Engineer: The target is an aldehyde dehydrogenase from Niabella, possibly a single domain of it: MSYTLDGEILNDLLLINNDRIAGYNRAIDELEDAEDAGLKNLFQHYIDNSNIFITELTDELKASEQPVATGTTGSGKIYKAWMEIKAFFTGNDRQTILNSCEAIEDAAKKAYETALNQPGLLPETFLLIERQSNHLVKAHDQIKKLRDA

The starting antibody Fv, numbered sequentially along each chain, is: VH: DVQLQESGPSLVKPSQTLSLTCSVTGDSITRYWWSWIRKFPGNRLEYMGYVKSEDNKLYNPSLKSRISITRDTSKNQYYLDLNSVTTEDTATYYCANGRLTYWGQGTLVTVSA VL: DIVLTQSPATLSVTPGNSVSLSCRASQSIADSLHWYQQKSHESPRLLIKYADTLESGIPSRFSGSGSGTDFTLSINSVETEDFGMYFCQQSFKMPFTFGGGTKLEIK

Predicted starting complex, target first:
Amino acid sequence: MSYTLDGEILNDLLLINNDRIAGYNRAIDELEDAEDAGLKNLFQHYIDNSNIFITELTDELKASEQPVATGTTGSGKIYKAWMEIKAFFTGNDRQTILNSCEAIEDAAKKAYETALNQPGLLPETFLLIERQSNHLVKAHDQIKKLRDA
Amino acid sequence: DVQLQESGPSLVKPSQTLSLTCSVTGDSITRYWWSWIRKFPGNRLEYMGYVKSEDNKLYNPSLKSRISITRDTSKNQYYLDLNSVTTEDTATYYCANGRLTYWGQGTLVTVSA
Amino acid sequence: DIVLTQSPATLSVTPGNSVSLSCRASQSIADSLHWYQQKSHESPRLLIKYADTLESGIPSRFSGSGSGTDFTLSINSVETEDFGMYFCQQSFKMPFTFGGGTKLEIK
């Protein structure tokens, strides 16, 4: 482990966002019906958000002279906890896909909450993570609404 | 809930040090970072800086080396010291938490000869 | 420092009508823009965080929108309790900065 506390957390969240992108790409690939175009657009929007988040996390790592993770080796405890609870996609119907997305979003929301509860974070890091967390809470709530409709 | 209360003098002479106390209740000041903000006549707000710990502070560059923000964890208080004040430092001073969600009621400090 | 420019400086409105207040940033601040209300002799009160997220306990007639450099606070069906000063504030970069404010007044 060669990261500061902030660096470890920023890298863990970067890895989580990579996994979130992969999850939504899988969700888009599994949707069969032309009537799901609106849902695919929403999923693409969340992919775009995670790509922005990765850029922001990367820039913060560089500004604090911390290495940027290129793989999961040496990942911190937030990413390891994420790995234990992230869901695998099953099925290819709208409801099953939405269940999986809600589970992924809930896990991502909880990972960000764990990060924000770390007492040693610098305020600049906290504010970045909190802004991204606000987006994830809204994404989770939107997916949950669509799932429960 | 967190409550904040400013205290200190309402009148300070030019060239002196303005010293204010923020008393925090409802949470320990060790768990978060804490801010000072001031509002000038004419409704202009200025973020002055924060303290999180002895090694984690930030001061607005506009105040240069005139500002010091410190804390006393045993009293659950943090402090503002602003050196070498002029009449341009006349303002209402607020303490607030780091996220600026909880604010004290504010204290007017007039700098006058 | 990131400059936030609020317009208009003063907005006169009859209760029941809707208004929009503008805040423009000198550079992109993503959605790190927050809106405060301050009434006479009170401290600022957070209304909207991160451009569009309503703070707990704030009436739903308040809403926010925008990203990047252009942000809007909207008040649908203004009530008499809504008159006062409104400030935007950015948390994108230290030091935090505030807009110059918009005064919302009756009529």

Analyst: Every structure and binding effect here is inferred by computation, and none is measured.

Engineer: Light-chain S91, in CDR-L3, grazes the target's L127. What does the replacement S91V do to affinity?

Analyst: It is predicted to reduce it sharply. The variant has no reliable bound pose, so there are no new contacts to read. Valine removes a hydroxyl, and the position may need a polar group.

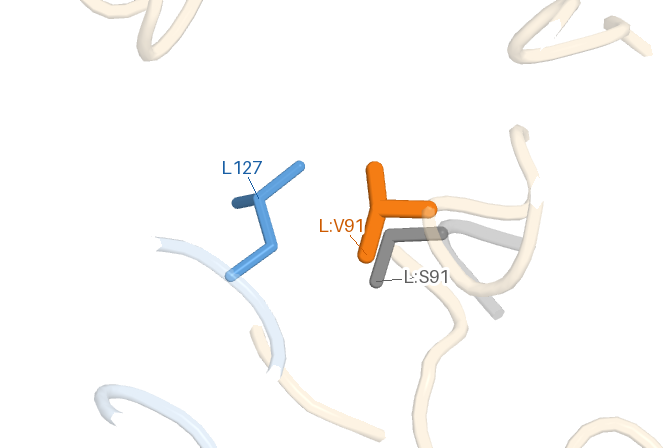
Light-chain S91V beside target L127, with the old side chain gray, the new one orange and target residues blue. Each close-up shows one of several predicted models, with close polar atoms joined by dashes; a bond that most other predictions lack is treated as absent in the text.

Engineer: Heavy-chain N56, in CDR-H2, lightly brushes the target's L122 and P123. Would you expect N56E to help engagement?

Analyst: No, predicted engagement seems unaffected. The glutamate rests against L122, but a charged group is a poor partner for leucine, which may cancel any gain from the closer contact.

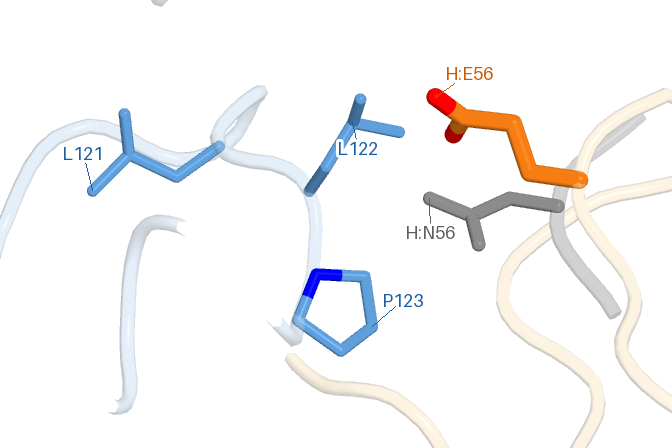
Heavy-chain N56E with target L121, L122 and P123.

Engineer: Its neighbor, heavy-chain D55, has no lasting contact with the target. Is binding diminished in the D55E variant?

Analyst: No, modelled binding is undiminished. The longer acid also finds no steady partner, which probably explains the tie. Elsewhere, heavy-chain Y32 settles against the target's F126, without evident benefit. The starting design remains the reference.

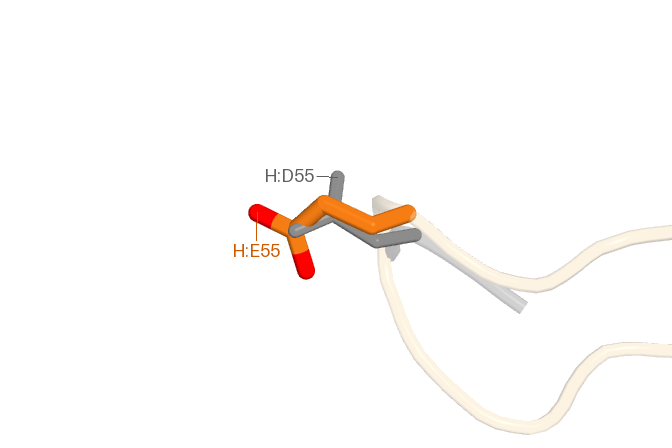
Heavy-chain D55E, with no target residue near enough to be drawn.

Engineer: Back to heavy-chain N56 and its faint contact with target L122 and P123. Does N56I bring about stronger binding than the reference?

Analyst: Yes, stronger binding is predicted, and this variant becomes the reference. Isoleucine lies against L122. Glutamate reaches the same residue without a gain, so the benefit likely comes from covering the leucine with a nonpolar side chain.

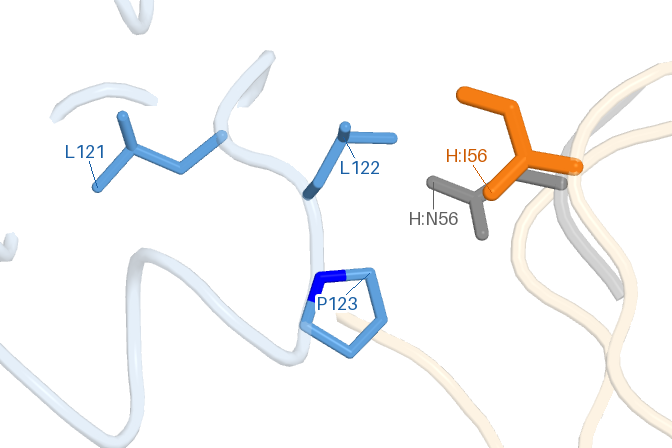
Heavy-chain N56I with target L121, L122 and P123.

Engineer: Light-chain M94, in CDR-L3, leans on the target's E124. Does M94F render the binder less effective?

Analyst: Yes, less effective in the predictions, so methionine stays. Phenylalanine keeps no steady contact with the target. A rigid ring may fit poorly where a flexible chain can adapt.

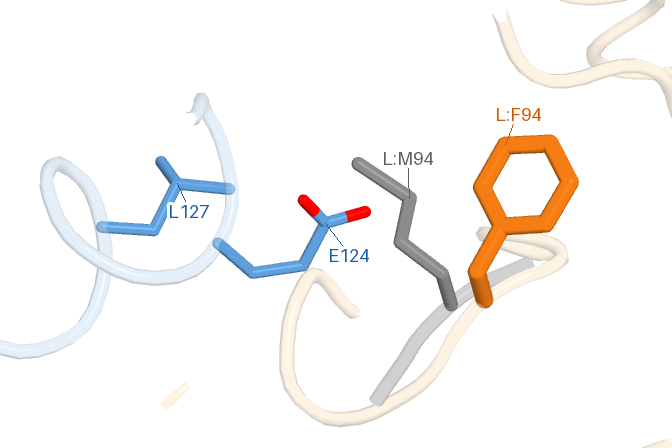
Light-chain M94F with target E124 and L127.

Engineer: Light-chain S32, in CDR-L1, hydrogen-bonds to the target's R131. How does S32F compare with the reference in affinity?

Analyst: Its computed affinity falls far short, and no dependable pose emerges. Phenylalanine cannot make the serine's hydrogen bond, and its bulk may crowd R131. This round cannot separate those causes.

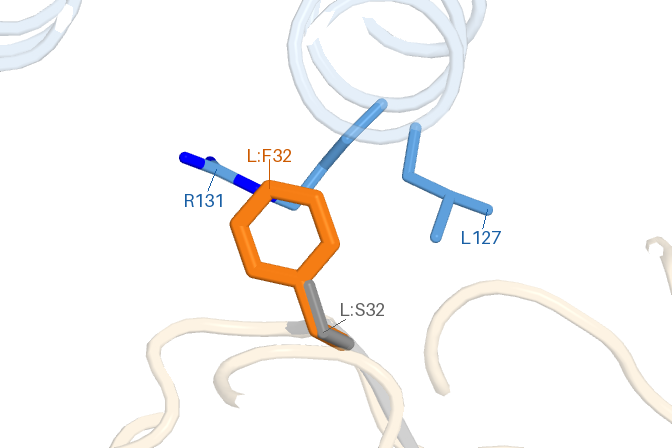
Light-chain S32F, laid onto the earlier design's pose, with target L127 and R131.

Engineer: Light-chain Y50, in CDR-L2, hydrogen-bonds to the target's E130 and lies against E130, R131 and N134. What does Y50K do to affinity?

Analyst: It reduces predicted affinity greatly, leaving no trustworthy pose. Lysine might seem a good partner for E130, but it also brings positive charge close to R131. Repulsion, or the cost of burying that charge, is a plausible cause.

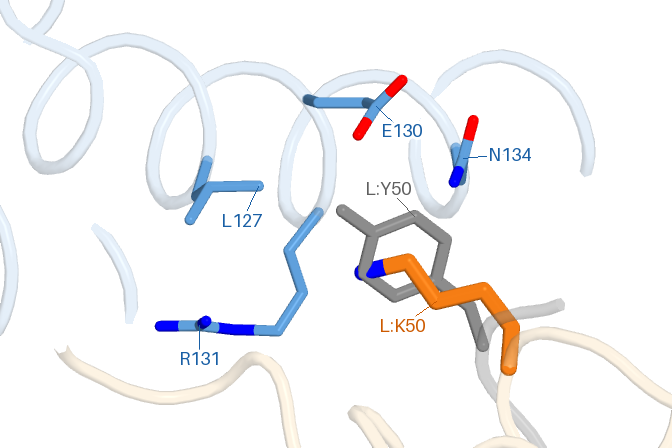
Light-chain Y50K with target L127, E130, R131 and N134.

Engineer: Take light-chain S91 again, just touching target L127. Would you expect S91N to help the binder engage?

Analyst: No, engagement looks much the same in the model. Asparagine also just touches L127, while light-chain M94 loses its contact with target E124. A somewhat larger polar residue is tolerated, which suggests that valine's problem is more than size.

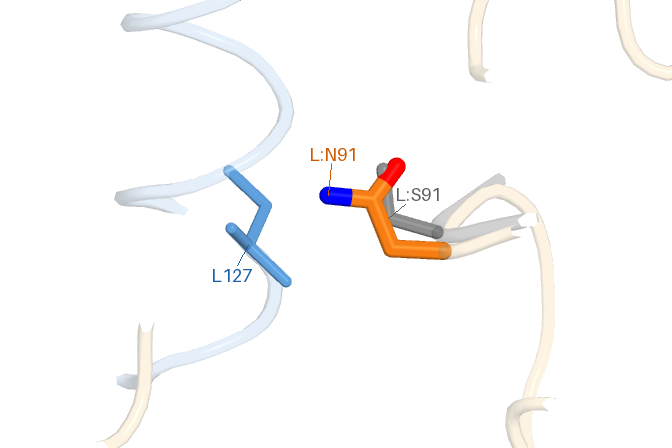
Light-chain S91N beside target L127.

Engineer: In the current reference, heavy-chain Y32, in CDR-H1, rests on the target's F126. Is binding diminished with Y32S?

Analyst: No, it is expected to hold about level. Serine makes no steady target contact, so the tyrosine appears dispensable, perhaps because heavy-chain W33 and R99 also cover F126. The reference keeps Y32.

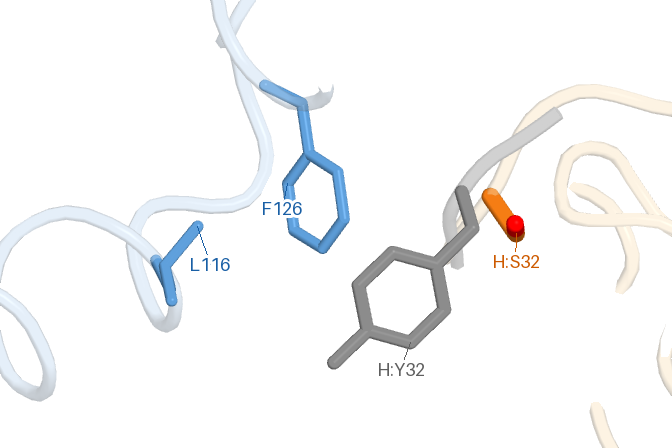
Heavy-chain Y32S with target L116 and F126.

Engineer: Light-chain Y50 has its ring against target E130, R131 and N134, and a hydrogen bond to E130. Does Y50F give stronger binding than the reference?

Analyst: No; predicted binding matches the reference. The ring keeps those contacts while the hydrogen bond disappears. That bond probably adds little, as can happen when water is an equally good partner.

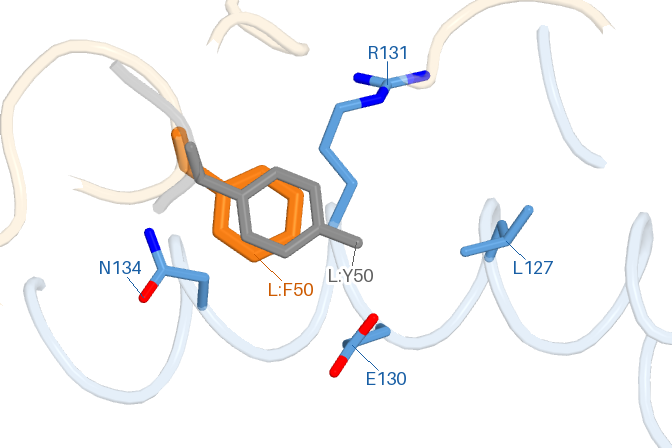
Light-chain Y50F with target L127, E130, R131 and N134.

Engineer: Y50G removes that light-chain side chain altogether, the one spanning target E130, R131 and N134. Does it make the binder less effective?

Analyst: No; it is modelled as about equally effective. Glycine has no steady target contact. Light-chain D31 also loses its salt bridge to target R131, light-chain T53 its hydrogen bond to target N134, and heavy-chain R99 its contact with target F126. Heavy-chain Y50 gains a contact with target E124.

These changes do not readily explain a tie. Still, since the ring can go, lysine's penalty probably comes from what it introduces. The reference keeps its tyrosine.

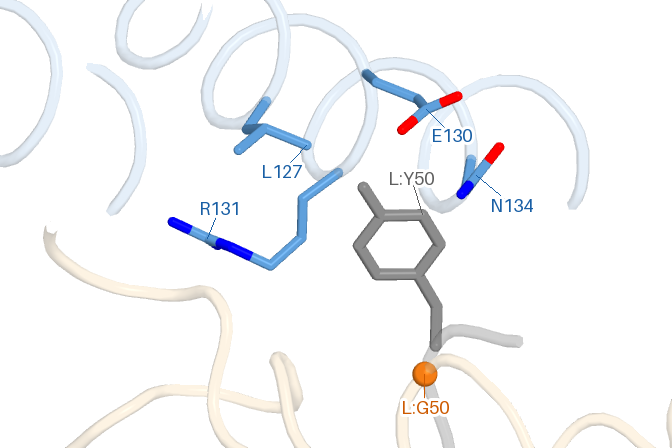
Light-chain Y50G with target L127, E130, R131 and N134.

Engineer: Heavy-chain K52, in CDR-H2, hydrogen-bonds to the backbone of target P119 and sits against G120 and P123. How does K52M compare with the reference in affinity?

Analyst: It is predicted to outperform it and becomes the new reference, carrying N56I along. Methionine keeps the contacts with G120 and P123 but gives up the backbone bond. Target E124 also loses a hydrogen bond from heavy-chain Y50 and its contact with light-chain M94.

The gain may come from keeping a long, flexible side chain on this nonpolar patch without having to strip water from a charge. And since M94's contact is expendable both here and with S91N, losing it cannot fully explain the M94F result.

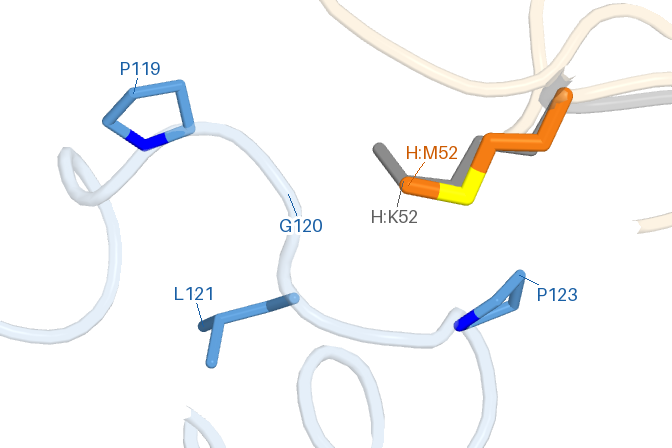
Heavy-chain K52M with target P119, G120, L121 and P123.

Engineer: Light-chain S91 still only skims target L127. What does S91T do to affinity?

Analyst: It leaves computed affinity about where it is, and threonine skims L127 too. Threonine has nearly valine's shape but keeps a hydroxyl. Although the reference has changed since the valine round, this points to polarity as what the position needs. The target contacts do not show why.

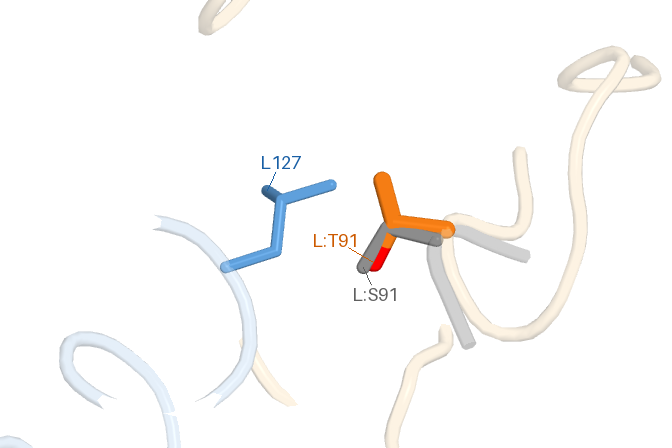
Light-chain S91T beside target L127.

Engineer: Light-chain A30, in CDR-L1, makes glancing contact with the target's R131. Would you expect A30I to help engagement?

Analyst: No, it seems unaffected in the predictions. Isoleucine only brushes the target's E56 and R131. Those charged neighbors probably offer it little nonpolar surface to bury, so alanine stays.

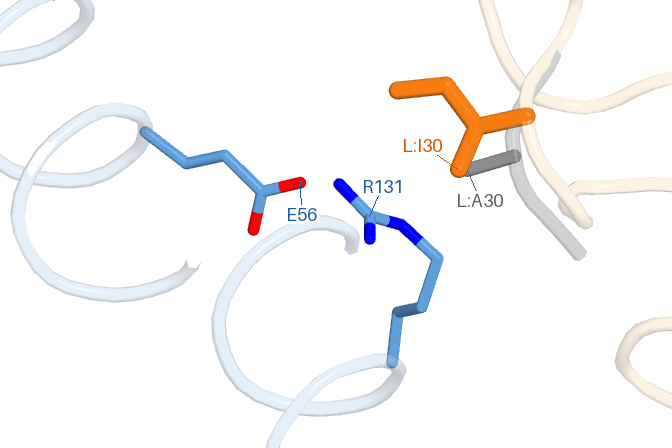
Light-chain A30I with target E56 and R131.

Engineer: Which design comes out best overall?

Analyst: The one carrying heavy-chain N56I and K52M, with the light chain unchanged. It is predicted to bind far better than the starting design, with a confidently modelled interface.

Its sequence is: VH: DVQLQESGPSLVKPSQTLSLTCSVTGDSITRYWWSWIRKFPGNRLEYMGYVMSEDIKLYNPSLKSRISITRDTSKNQYYLDLNSVTTEDTATYYCANGRLTYWGQGTLVTVSA VL: DIVLTQSPATLSVTPGNSVSLSCRASQSIADSLHWYQQKSHESPRLLIKYADTLESGIPSRFSGSGSGTDFTLSINSVETEDFGMYFCQQSFKMPFTFGGGTKLEIK

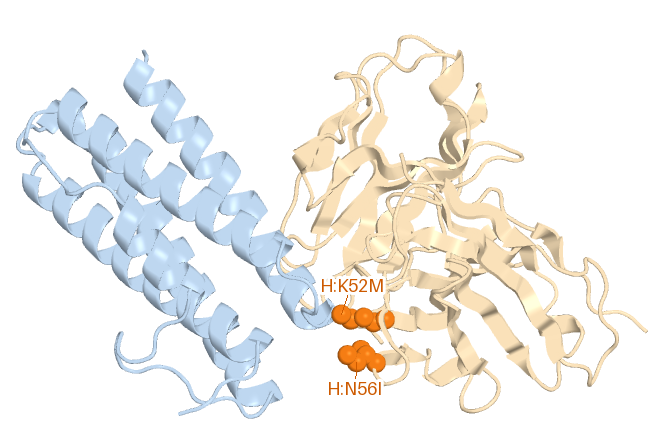
The whole final complex, with the target pale blue, the binder pale orange and the side chains that differ from the start as orange spheres.

Engineer: What does this target want from a binder?

Analyst: The predictions favor nonpolar side chains over the target's G120, L122 and P123, where a loop runs into a helix. Heavy-chain M52 and I56 supply them, and each improves predicted binding in its own round. Alongside, heavy-chain W33 covers target P123, F126 and L127, heavy-chain Y50 meets P123, and light-chain F96 meets L127.

Farther along the helix, the modelled interface relies on matching charges and hydrogen bonds. Heavy-chain R99 pairs with target E130, light-chain D31 with target R131 and H135, and light-chain D52 and T53 with target K138, with T53 also bonding to N134. Those binder residues, like the aromatic ones just named, are never replaced, so their importance is inferred from contacts alone.

In the light chain, the predictions favor small, polar S32 beside target R131, a modest polar residue at 91 and flexible methionine at 94. They argue against phenylalanine at 32 or 94, valine at 91 and lysine at 50, although position 50 accepts phenylalanine or even glycine. The replacements at light-chain 30 and heavy-chain 32 and 55 make little difference. The clearest predicted gains come from setting nonpolar side chains against the target's nonpolar patch while leaving its charged partners in place.